# Recognizing a DGC domain with a helical minibinder

A surface that mixes charged side chains, exposed backbone and hydrophobic patches poses a problem of balance: a binder must cover the nonpolar parts while replacing the hydrogen bonds that polar groups otherwise make with water. The target here, a DGC domain-containing protein from Methanobacteriaceae, presented such a surface along a strand and its neighboring helices.

Target sequence: MEEKIALAACSGMSPNGLVARVAVHDLAIDDHEILSICMGSTSANVEGFTRVLDKYPILAINGCEGNCVGKILKEKGVDIVGELNVGDILAETEYKANDAARLDDEGEICVKIVKDIIEDKINELSE

Starting minibinder, 63 residues: GPSESYEDNMIKDTGLDAATTAIGMREDGFSKEEIKEMEKAAVSFMTEEQAKKAMDIKREKYQ

The predicted pose of the binder on its target:
């Protein structure tokens, strides 16, 4: 609504990681209230990026089974307002992500499902 | 191949992240200098050539 939210997507080279990044970018491109943040820069502890990490509530969108995005952020002392795991989301469906580099038709369906769940989570956090 | 696709994705993702973040920071009153510091940080882990490509994508997607 009035306060923006940052989505931190998995940067891993996995099919679920790709789904996470595409879903996050699709949402952020269409809505200025949603920022997408780079886990590469976050992992490198680059000081110019800490203003973003300190200003905005952060929702972690994990692609790996270990919830590595959430763990990295917590290790760096960054508070997160929640986290989701693409694998857990898709496990409730008949669809799976198959390719770490390119979306096939099934991957695009996975992206739509994940985008809907992210939007629901953002709405819950805004209440 | 796969390694080429991963590099292309990394460059694109970095450019998009920088773009969406820069727009949000501008709307929230961050200075041009603060935004430039963020952009520089966002590409700091990649080569100069990769960073240029990422910032070209940022420029194309968001002004």
């Amino acid at each position: 609504m009035e306060e923006k939210i940052a989505l931190a997507a998995c940067s891993g080279m996995s099919p679920n990681g790709l789904v996470a990044r595409v879903a996050v970018h699709d949402l952020a491109i269409d809505d200025h209230e949603i920022l997408s943040i780079c886990m590469g820069s976050t992992s490198a502890n680059v000081e110019g990026f800490t203003r973003v990490l300190d200003k905005y509530p952060i929702l972690a969108i994990n692609g790996c089974e270990g919830n590595c995005v959430g763990k990295i952020l917590k290790e760096k002392g960054v508070d997160i307002v929640g986290e989701l795991n693409v694998g857990d989301i898709l496990a409730e469906t008949e669809y799976k992500a198959n390719d770490a580099a390119r979306l096939d038709d099934e991957g695009e369906i996975c992206v739509k499902i994940v985008k809907d769940i992210i939007e629901d989570k953002i709405n819950e956090l805004s209440e | 191949g796969p390694s080429e696709s991963y590099e292309d994705n990394m460059i694109k993702d970095t450019g998009l992240d920088a773009a969406t973040t820069a727009i949000g920071m501008r709307e929230d009153g961050f200075s041009k200098e603060e935004i430039k510091e963020m952009e520089k940080a966002a590409v700091s882990f990649m080569t100069e050539e990769q960073a240029k490509k990422a910032m070209d994508i940022k420029r194309e997607k968001y002004q």

All structures and outcomes described here were computed, and remain likely but unverified predictions. Each trial mutated the binder that was best at that point, called the reference, and was compared with it.

## 1. T20Y and E27N

In the binder's first helix, T20 hydrogen-bonded to target S36 and touched A28, while E27 formed a salt bridge with target K4 and a hydrogen bond with H32. With T20Y and E27N, predicted affinity decreased, and the pair was dropped. The binder shifted, the tyrosine lay against target H25 and I29, and the asparagine only grazed the glutamate's former partners. Lost polar contacts at either position could have been responsible.

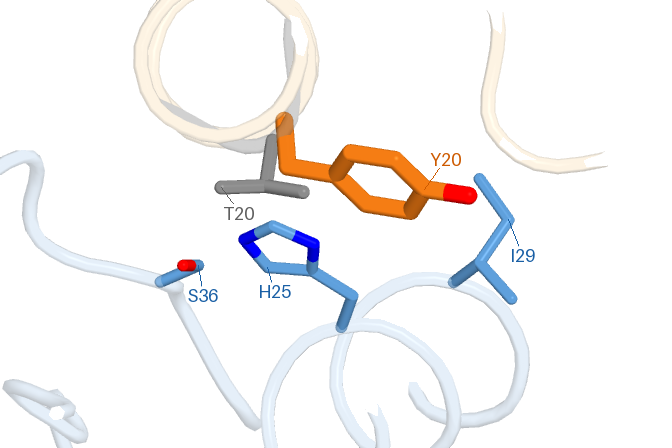
T20Y near target H25, I29 and S36, with the old binder laid onto the new pose, the old side chain gray, the new one orange and target residues blue. These views use one predicted model apiece and draw its polar contacts as dashes; only those that persist from model to model count as bonds in the text.

## 2. D17H and E37T

D17H replaced a first-helix aspartate that hydrogen-bonded to target H25 and S36 and touched I37 and C38. E37T replaced a second-helix glutamate paired with target R51. Predicted binding was weaker, so neither was kept. The histidine bonded to target S36 and the R21 backbone but left I37 and C38, and the threonine could not form a salt bridge. Either carboxylate may have been missed.

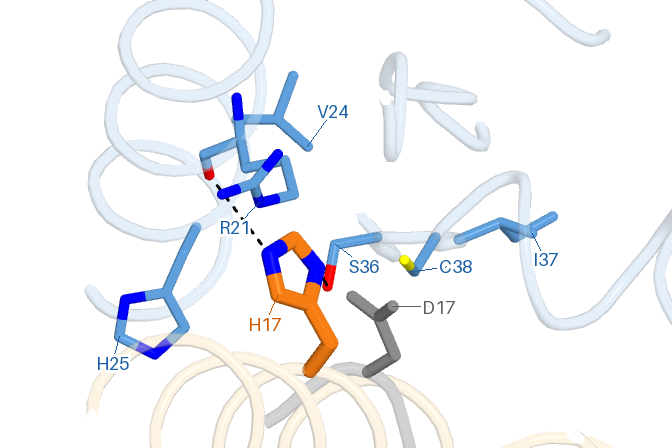
D17H beside target R21, H25, S36, I37 and C38.

## 3. D13T and M38F

Binder D13, in the first helix, formed a salt bridge with target R21 and a hydrogen bond with H25; binder M38, in the second, rested against target F49. Computed binding went down with D13T and M38F, and the reference stood. The phenylalanine reached target I37, F49 and V52, whereas the threonine merely touched H25. The wider hydrophobic contact perhaps failed to repay the lost charge pair.

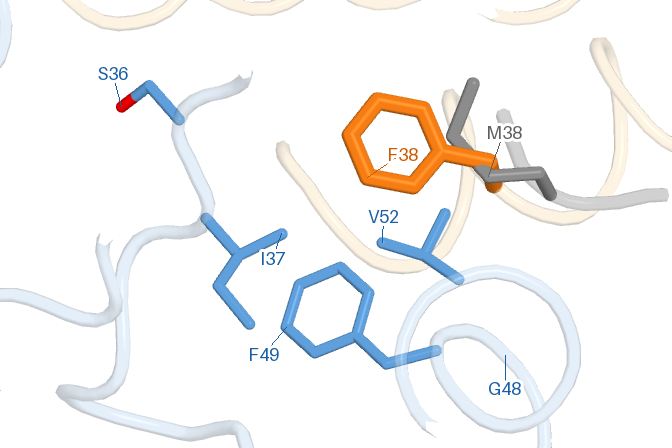
M38F among target I37, F49 and V52.

## 4. D13S and A41F

D13S altered the same partner of target R21, and A41F enlarged a second-helix alanine lying against target V46, G48 and F49. The predicted effect was negative, and both were discarded. The binder adopted a different pose, with the serine just brushing target H25 and the phenylalanine finding no lasting contact. The ring may not have fitted, although the missing salt bridge offered another explanation.

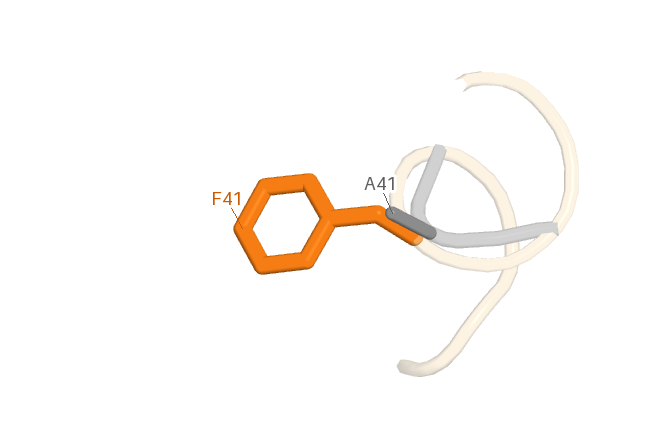
A41F with the old binder laid onto the new pose and no target residue close enough to draw.

## 5. I23R

I23R replaced a first-helix isoleucine that leaned on target H32. Predicted affinity increased, and this variant became the reference. The arginine preserved that contact and added hydrogen bonds to the backbone of target A28 and I34. Its long side chain probably brought hydrogen-bond donors to exposed carbonyls near the end of a target helix, which isoleucine could not satisfy.

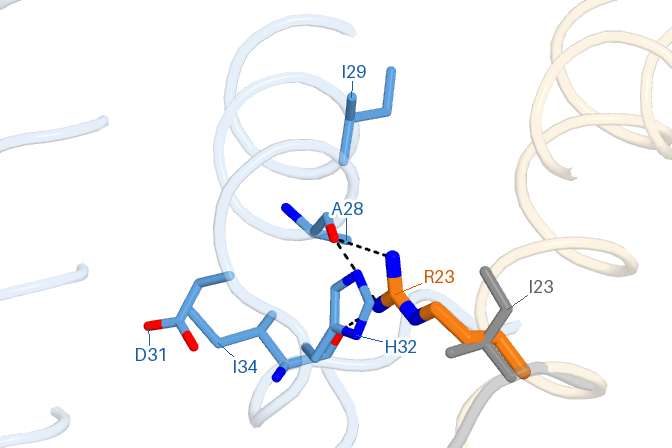
I23R beside target A28, I29, D31, H32 and I34.

## 6. E37P and F45I

In the new reference, binder E37 only skimmed target G48 and R51, and binder F45, in a loop, touched target S41. E37P with F45I made the modelled interaction much weaker, and neither was retained. The isoleucine met target F49, while the pose shifted and binder Y6 left target A100 and A101. Proline, lacking a backbone NH, may have disturbed the second helix, but its effect was not isolated.

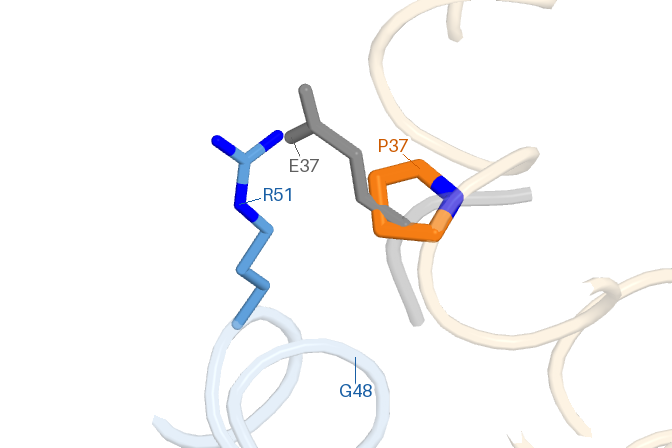
E37P near target G48 and R51.

## 7. R23M and M38Q

R23M exchanged the arginine bonded to the target backbone, and M38Q changed the methionine beside target F49. Computed binding went down sharply, leaving the reference in place. The new residues still touched target H32 and F49, respectively, but the arginine's hydrogen bonds vanished, as did the bond from binder G24 to target Y56. Those losses probably mattered, and placing a polar amide against a hydrophobic ring may have added to the cost.

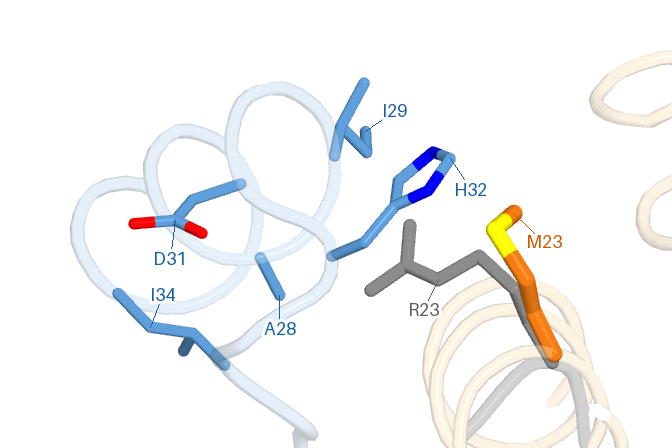
R23M with target A28, H32 and I34.

## 8. A42Y

Binder A42, in the second helix, touched target F49 and made a backbone hydrogen bond to target S41. A42Y left predicted binding about the same and was not adopted here. The tyrosine spread over target I37, C38 and F49, but binder M25 lost contact with target V52, and binder M38 with target F49. The ring seemed to trade existing contacts for others of similar worth.

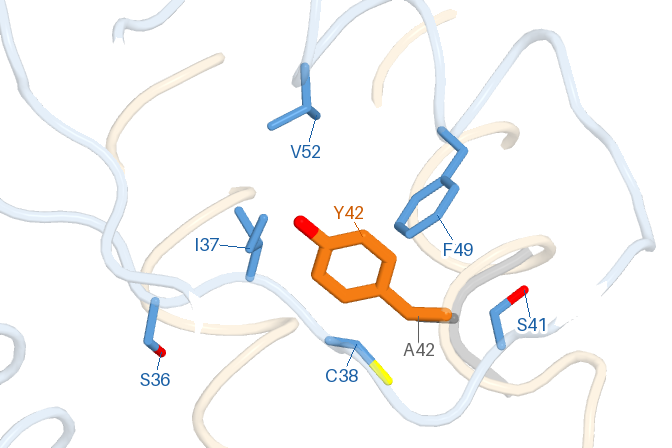
A42Y among target I37, C38, S41 and F49.

## 9. D17P and F45D

D17P replaced the aspartate bonded to target H25 and S36, and F45D replaced the loop phenylalanine next to target S41. The predicted effect was strongly negative, and the pair was rejected. The binder could not be placed reliably, so no new contacts could be assigned. A proline within the main binding helix and a charge in place of an aromatic ring were both plausible causes.

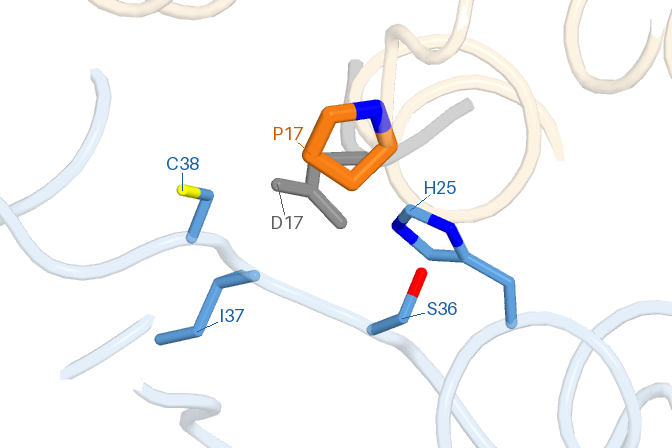
D17P with target H25, S36, I37 and C38.

## 10. Y6F

Y6F removed the hydroxyl from a first-helix tyrosine nestled against target M13, A100 and A101. Predicted affinity was essentially unchanged, and the tyrosine stayed. Phenylalanine touched the same residues, suggesting that the ring supplied this contact and the hydroxyl contributed little.

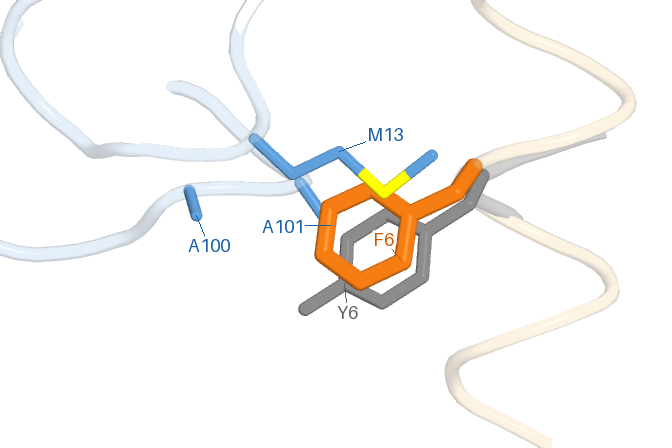
Y6F against target M13, A100 and A101.

## 11. E27K and E34F

Binder E27 formed a salt bridge with target K4, and binder E34, in the second helix, did likewise with target R51. After E27K and E34F, predicted binding was far weaker, so both were set aside. The lysine kept a hydrogen bond to target H32 but lost K4, and the phenylalanine touched R51 with no charge to offer it. Removing acidic partners from these basic residues was the likely cause, perhaps compounded by repulsion between the lysines.

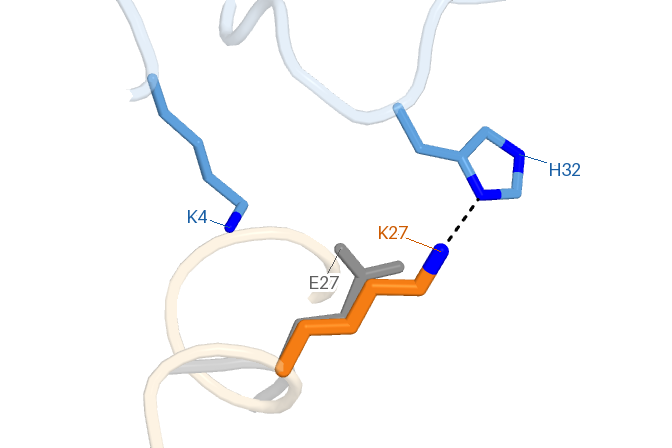
E27K near target K4 and H32.

## 12. S5P

S5P changed a serine near the start of the first helix, in marginal contact with target A101 and R102. The predicted effect was neutral, and the reference was retained. The proline settled against target R102, apparently to little benefit. Proline is often tolerated in a helix's first turn, which may explain the absence of a penalty.

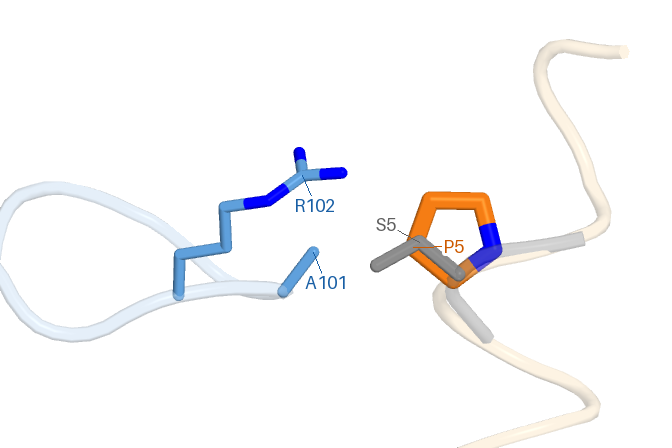
S5P beside target A101 and R102.

## 13. D28I

At the far end of the first helix, binder D28 formed a salt bridge with target K4 and a hydrogen bond with Y56. Predicted affinity decreased greatly with D28I, which was not kept. No dependable binding arrangement emerged. Isoleucine can make neither polar interaction, so the aspartate had probably helped anchor the helix.

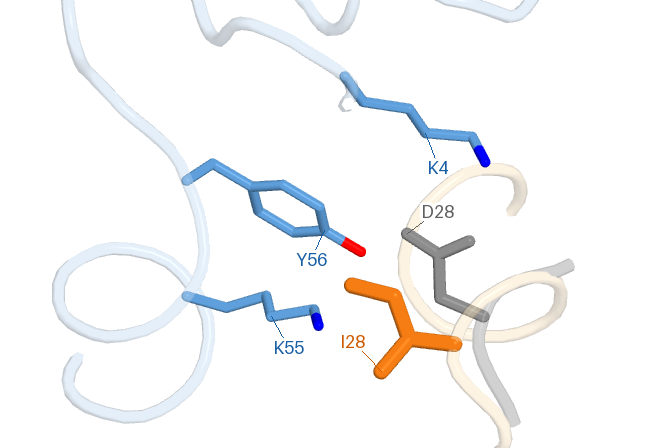
D28I laid onto the earlier design's pose, near target K4, K55 and Y56.

## 14. G24A and A42Y

G24A added a methyl group to a first-helix glycine whose backbone bonded to target Y56. A42Y again replaced the alanine beside target S41 and F49. The modelled interaction got stronger, and both mutations entered the reference. Binder A24 kept the backbone bond and gained contact with target K4 and L35, binder T20 and T21 also met L35, and the tyrosine covered target I37, C38 and F49.

Because A42Y alone had been neutral, the gain appeared to require G24A, by itself or together with the tyrosine. The methyl group may have filled a small gap and steadied the helix.

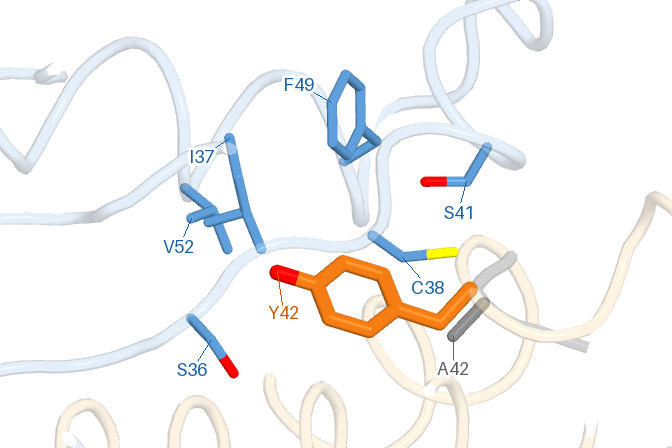
A42Y in the double mutant, with target I37, C38, S41 and F49.

## 15. D28W

D28W replaced the aspartate that still linked target K4 and Y56. Computed binding went down steeply, and the aspartate was retained. As with isoleucine, the binder's position became uncertain. Bulk may have contributed, but the similar results from differently shaped hydrophobic residues pointed to the loss of the carboxylate.

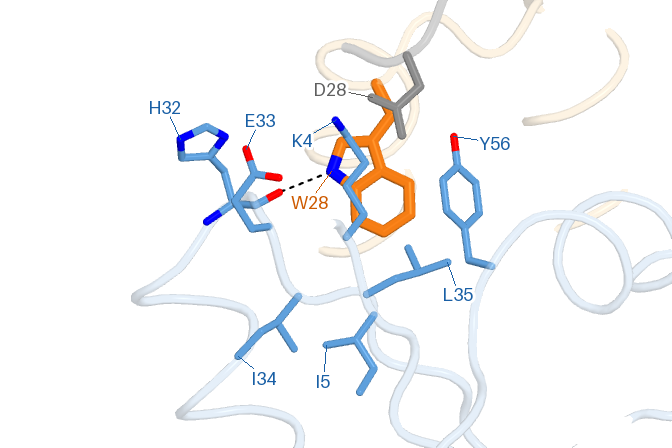
D28W with target K4, H32, L35 and Y56.

## 16. Y6F and E37D

Y6F revisited the ring against target M13, A100 and A101, while E37D shortened a glutamate that paired with target R51 in this reference. The modelled interaction held about level, and neither mutation was adopted. The phenylalanine kept the ring's contacts, and the aspartate kept the salt bridge despite lying near the like charge of target E47. Both apparently preserved the relevant chemistry.

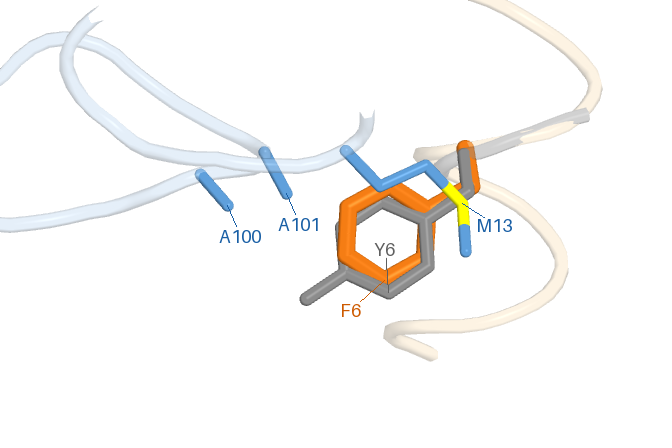
Y6F in the double mutant, beside target M13, A100 and A101.

## The resulting design and what the target favors

The best design carried I23R, G24A and A42Y, and its predicted binding was far stronger than that of the starting minibinder.

Final sequence: GPSESYEDNMIKDTGLDAATTARAMREDGFSKEEIKEMEKAYVSFMTEEQAKKAMDIKREKYQ

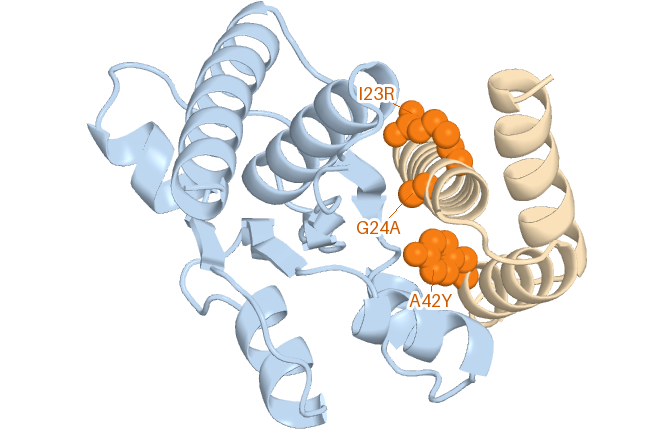
The final complex, with the target pale blue, the binder pale orange and the side chains changed by I23R, G24A and A42Y as orange spheres.

The predictions favored a first helix rich in matched polar contacts. Binder D17, T20 and T21 hydrogen-bonded to target S36, and arginine at binder position 23 engaged the target backbone at A28, I29, D31 and I34. Acidic binder residues faced the target's basic ones: D13 opposite R21, E27 and D28 opposite K4, and E34 and E37 opposite R51. Among these acids, the evidence was clearest for D28, the only one mutated alone.

Nonpolar contacts appeared to depend on fit. On the binder, the predictions favored alanine at 24 in the company of tyrosine at 42, and accepted either tyrosine or phenylalanine at 6. They argued against hydrophobic replacements at 28 and, less certainly because the mutations came in pairs, against large rings at 20 or 41, proline at 17 or 37, and giving up the other salt bridges or the phenylalanine at 45.